Reshaping a nanobody interface against ABC-three component system middle component 6

The target is ABC-three component system middle component 6, from Staphylococcaceae.

Target sequence: MLIIDENSKPIDTIYYTAGCIMQCLKKESSESDEIYNTIRRNFNENLDFSTYLLALNFLFLIDKVMVDEKGILKCI

Starting nanobody, numbered sequentially along the chain: QVQLVESGGGLVRTGGSLRLSCAASGSIFDIYIFKWYRQAPGLQREWIATIYPLGEIYYASSVEGRFTGSRENEETVYLYLNNLEPEDTAVYYCEVFVIESVETYWGQGTQVTVSS

All structures and binding outcomes here are computational estimates, and none has been measured.

The first trial makes I99V/E100M in the binder's CDR3 loop. Ile99 rests against target Tyr15 and Ala18, while Glu100 touches target Met22 and forms a salt bridge with Lys64. The variant ranks higher, and both mutations are kept. Val99 still meets Tyr15, and Met100 reaches target Leu59 and makes a backbone hydrogen bond to Gln23. A nonpolar side chain may suit this patch better than a charge, though neither mutation is tested alone and contacts in the other loops also shift.

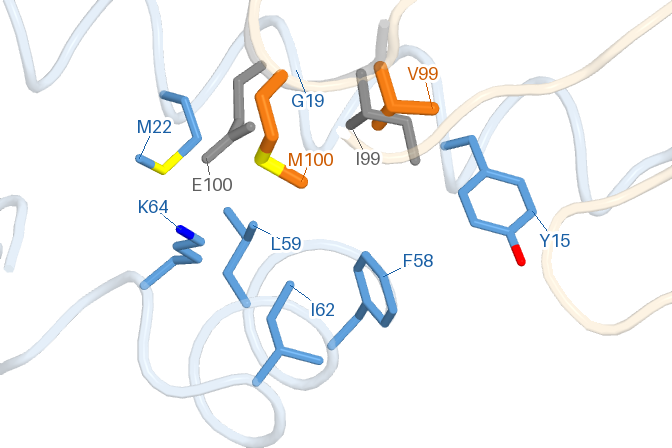
I99V/E100M near target Tyr15, Met22, Leu59 and Lys64, with old side chains gray, new ones orange and target residues blue. Throughout, dashed lines are the polar contacts of just the one model drawn; the text follows the consensus of the predictions, so the two can differ.

Trial 2 tries Y52M/S101N. In CDR2, Tyr52 lies against target Lys9, Ile11 and Asp12 and hydrogen bonds to Asp12, while Ser101 in CDR3 only grazes target Gln23. Predicted affinity falls sharply, and no reliable pose emerges. Methionine has neither the ring nor the hydroxyl of tyrosine, making it the likelier cause.

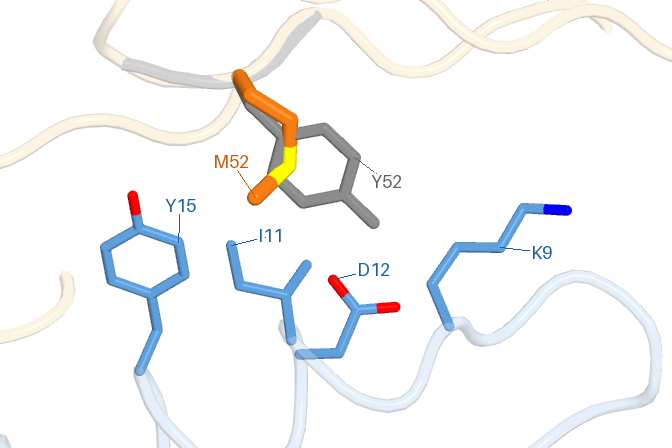
Y52M laid onto the earlier pose, beside target Lys9, Ile11, Asp12 and Tyr15.

Next comes D30E/Y58E. Asp30 in CDR1 has no steady partner, whereas Tyr58 in CDR2 leans on target Lys9. This variant ranks far worse and cannot be placed with confidence. Glutamate might seem a natural match for lysine, but the ring may offer a better surface for the lysine's hydrocarbon stem.

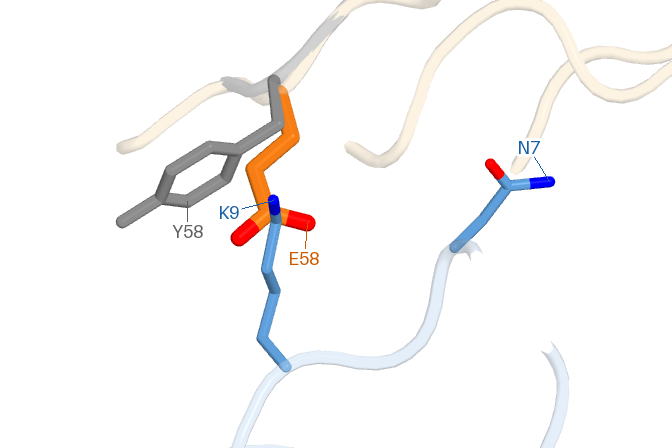
Y58E laid onto the earlier pose, beside target Asn7 and Lys9.

Trial 4, P53T/Y58V, replaces two CDR2 residues that touch target Tyr15 and Lys9, respectively. The result is a much poorer predicted binder, with no dependable pose. Proline may hold the loop in shape, and valine may be too short to cover Lys9, but the effects cannot be separated.

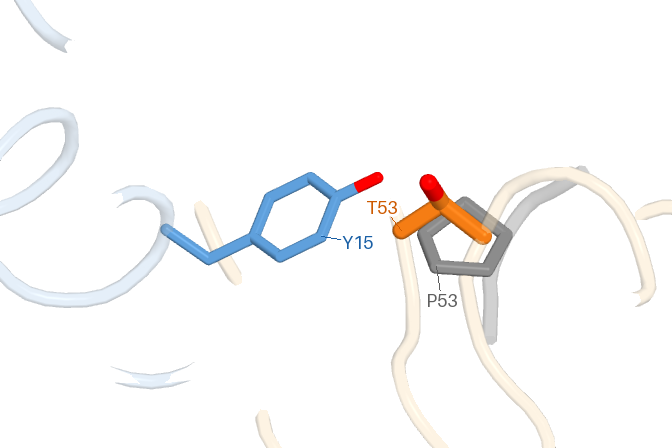
P53T laid onto the earlier pose, next to target Tyr15.

In trial 5, I31P/V102T alters CDR1's Ile31, which touches target Phe58, and CDR3's Val102, which sits against target Tyr16 and Gly19. The pair is predicted to impair binding severely, and the new contacts are uncertain. Proline could distort CDR1, while threonine puts a hydroxyl where valine offered a nonpolar methyl group.

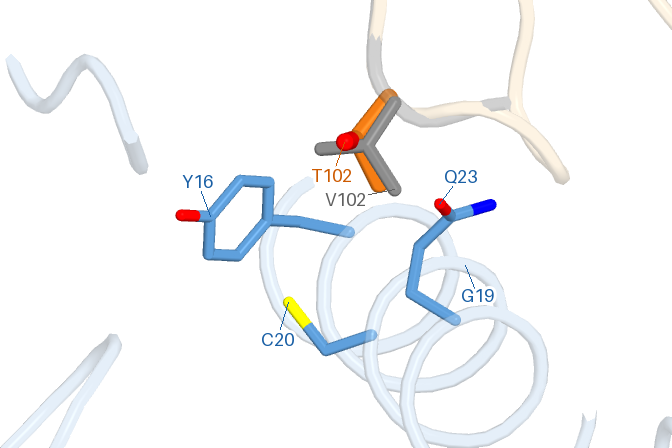
V102T laid onto the earlier pose, among target Tyr16, Gly19, Cys20 and Gln23.

Trial 6 makes V99Q/V102H. Val99 contacts target Tyr15, and Val102 contacts target Tyr16 and Gly19. The design ranks far lower and has no trustworthy pose. Larger, more polar side chains probably fit badly where CDR3 lies close to the target helix.

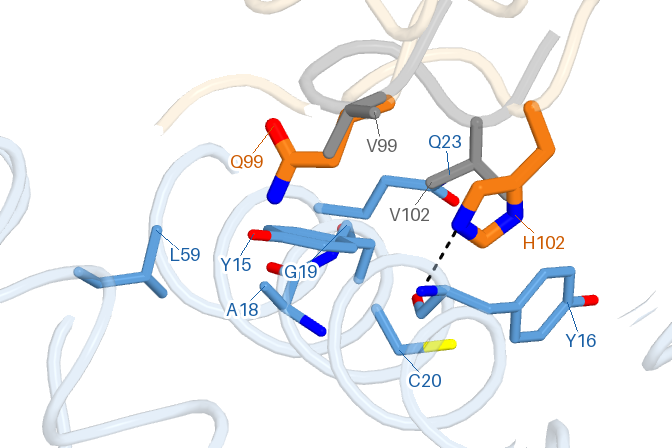
V99Q/V102H with target Tyr15, Tyr16, Gly19 and Gln23.

Trial 7 tests M100N/V102I. The Met100 side chain touches target Leu59, and Val102 lies over target Tyr16 and Gly19. Predicted affinity falls, so the pair is dropped. Asn100 keeps the backbone bond to target Gln23 but trades Leu59 for Met22. Ile102 adds target Cys20 and Gln23, while binder Phe97 loses target Tyr16. The polar residue at 100 may cost more than isoleucine's extra reach returns.

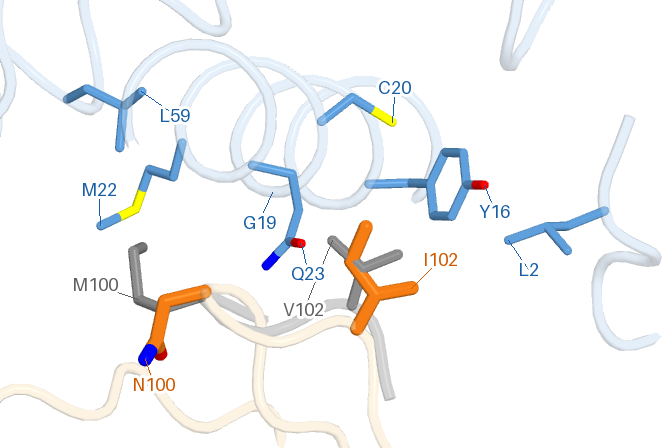
M100N/V102I with target Tyr16, Cys20, Met22, Gln23 and Leu59.

With P53A/F97M, trial 8 changes Pro53, which meets target Tyr15, and CDR3's Phe97, which meets target Tyr16. It ranks much worse than the best design so far, and its placement is unresolved. Either a looser CDR2 or the loss of aromatic packing against Tyr16 could be responsible.

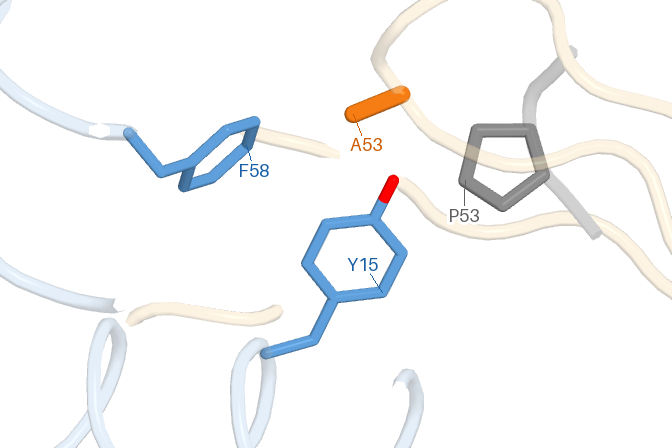
P53A beside target Tyr15 and Phe58.

Trial 9 makes D30E/I31L in CDR1, where Asp30 has no lasting contact and Ile31 touches target Phe58. This is a better predicted binder, and both mutations carry forward. Glu30 still has no steady partner and Leu31 still meets Phe58, so the contacts do not explain the gain. Leucine's different branching may simply fit the ring better. Since Glu30 is tolerated here, Y58E looks the likelier culprit in trial 3.

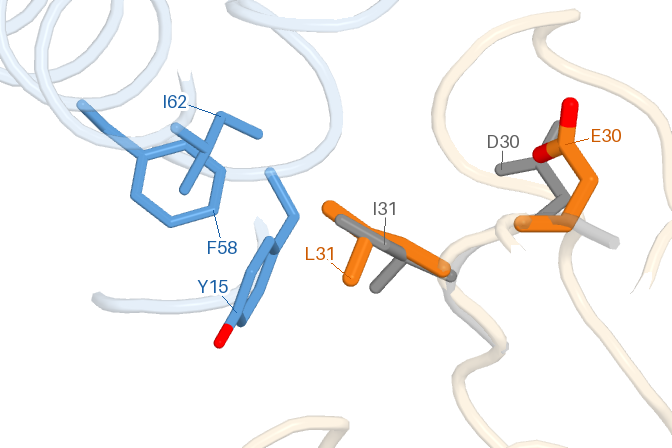
D30E/I31L with target Tyr15, Phe58 and Ile62.

Trial 10 stays in CDR1 with L31V/I33F. Leu31 rests on target Phe58, and Ile33 on target Tyr15. Predicted affinity drops steeply, with no convincing pose. Valine shortens one contact residue, while phenylalanine may crowd Tyr15, which binder Pro53 and Val99 already flank.

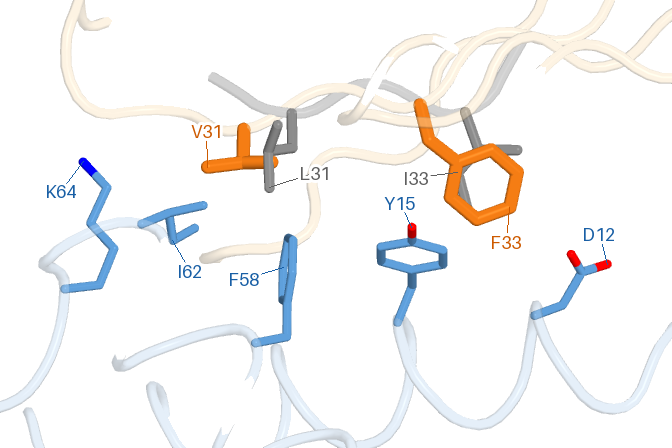
L31V/I33F with target Asp12, Tyr15, Phe58 and Ile62.

In trial 11, I33V/M100D replaces the isoleucine on target Tyr15 and the methionine on target Leu59. The variant ranks lower. Val33 retains Tyr15, and Asp100 leaves Leu59, touching target Met22 and forming a backbone bond to Gln23 and a salt bridge with Lys64. That bridge may not repay the cost of stripping water from a charge beside nonpolar residues, although the smaller Val33 could also contribute.

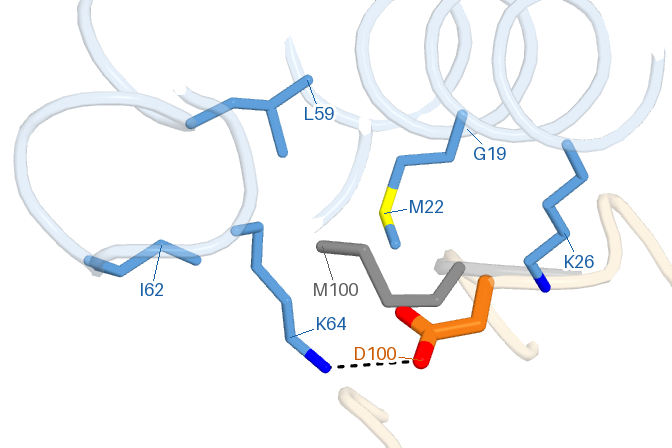
M100D among target Met22, Lys26, Leu59 and Lys64.

Trial 12 combines F29D/V102I. Phe29 in CDR1 only brushes target Lys64, and Val102 contacts target Tyr16 and Gly19. The pair is predicted to improve binding and joins the best design so far. Asp29 makes a backbone hydrogen bond to Lys64, whose positive charge may also favor an acidic neighbor. Ile102 keeps valine's contacts and extends to target Cys20, Gln23 and Phe43. Fuller packing plausibly helps, but V102I also appeared in the lower-ranked trial 7, so its own share is uncertain.

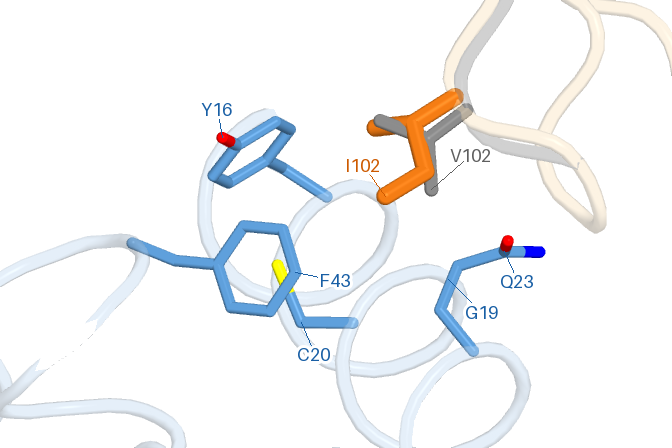
V102I with target Tyr16, Gly19, Cys20, Gln23 and Phe43.

Trial 13 makes S101L/E103Q in CDR3. Ser101 skims target Gln23, and Glu103 has no stable contact. The ranking is essentially unchanged, and the mutations are not kept. Neither new side chain engages the target further, suggesting that both positions are peripheral. Binder Met100 loses target Leu59, so that contact alone seems not to be decisive.

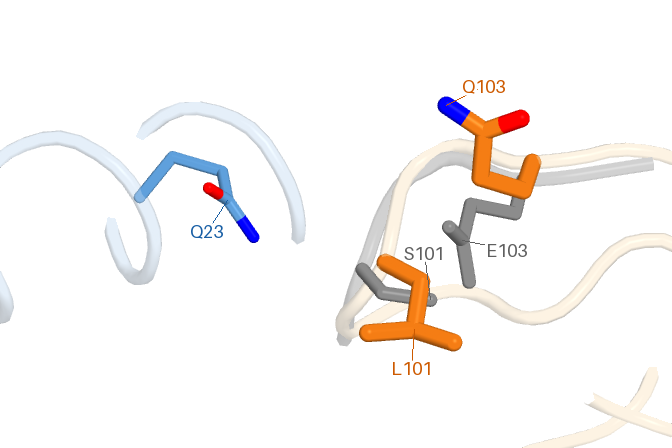
S101L/E103Q near target Gln23.

Trial 14 tries Y52M/L54T in CDR2. Tyr52 covers target Ile11, Asp12 and Tyr15 and hydrogen bonds to Asp12, while Leu54 lightly touches target Tyr15 and Phe58. The design ranks far worse and yields no reliable pose. Both variants carrying Y52M fall steeply, each with a marginal contact as the other site, which points to the tyrosine as important.

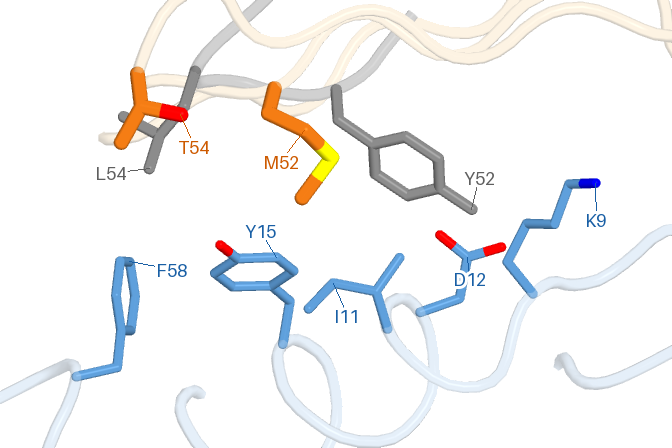
Y52M/L54T with target Ile11, Asp12, Tyr15 and Phe58.

Trial 15 applies L31V/I33F to the design that now carries Asp29 and Ile102. Leu31 and Ile33 still touch target Phe58 and Tyr15, respectively. Once more, the result is a far poorer predicted binder. Val31 only grazes target Phe58, Ile62 and Lys64. Phe33 spreads over target Ile3, Asp12 and Tyr15, and binder Lys35 gains a salt bridge to Asp12. These additions apparently cannot offset looser packing at 31 or crowding at 33.

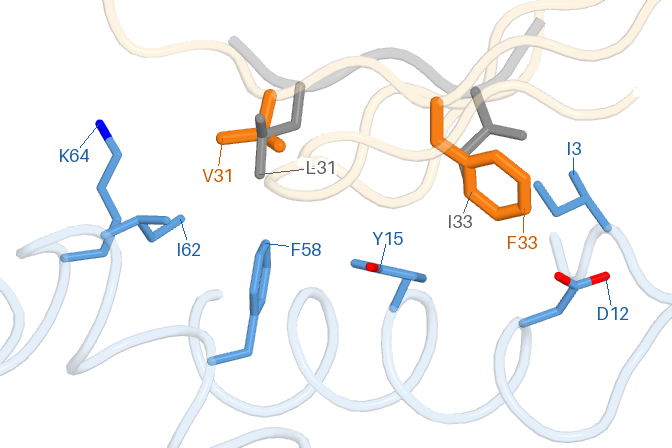
L31V/I33F with target Ile3, Asp12, Tyr15, Phe58 and Lys64.

Trial 16 pairs L31V/Y58E, replacing the leucine on target Phe58 and the tyrosine on target Lys9. Predicted affinity falls greatly. Val31 touches target Phe58 and Ile62, and salt bridges join Glu58 to target Lys9 and binder Lys35 to target Asp12. However, binder Tyr52, Met100 and Ile102 lose their packing against target Asp12, Leu59 and Phe43, respectively. The new charge pairs seem a poor exchange for close fit, though either mutation could be to blame.

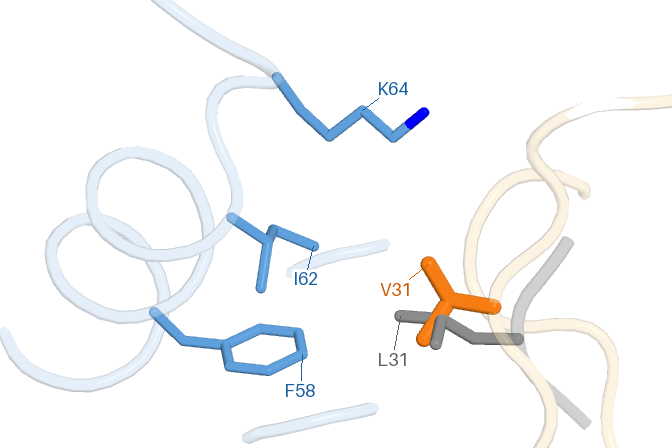
L31V beside target Phe58, Ile62 and Lys64.

The best design overall comes from trial 12 and carries F29D/D30E/I31L/I99V/E100M/V102I. It ranks far higher than the start, and its predicted interface is moderately confident.

Final sequence: QVQLVESGGGLVRTGGSLRLSCAASGSIDELYIFKWYRQAPGLQREWIATIYPLGEIYYASSVEGRFTGSRENEETVYLYLNNLEPEDTAVYYCEVFVVMSIETYWGQGTQVTVSS

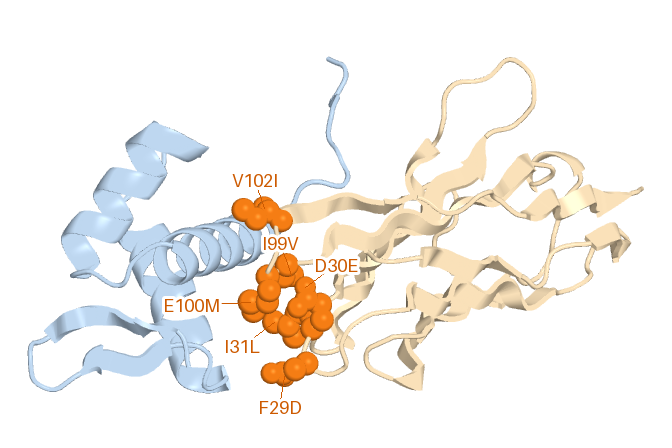
The final complex, with the target pale blue, the binder pale orange and side chains that differ from the start as orange spheres.

The predictions favor a binder that covers this target's helices with closely fitted nonpolar side chains, though paired mutations make each preference an inference. Binder Ile33, Pro53 and Val99 surround target Tyr15, binder Phe97 meets target Tyr16, and binder Leu31 meets target Phe58. Position 100 does best with methionine, near target Met22 and Leu59, and position 102 with isoleucine, over target Gly19 and reaching Phe43. In CDR2, tyrosine is favored both at 52, bonded to target Asp12, and at 58, against target Lys9. Framework Tyr37 and Trp47 add contacts at target Asn7, while acidic residues are accommodated at binder positions 29 and 30.

The predictions argue against polar side chains at binder positions 99, 100 and 102, valine or proline at 31, a bulky ring at 33, and replacing Pro53 or either of those CDR2 tyrosines. They also disfavor giving up snug packing to gain a salt bridge.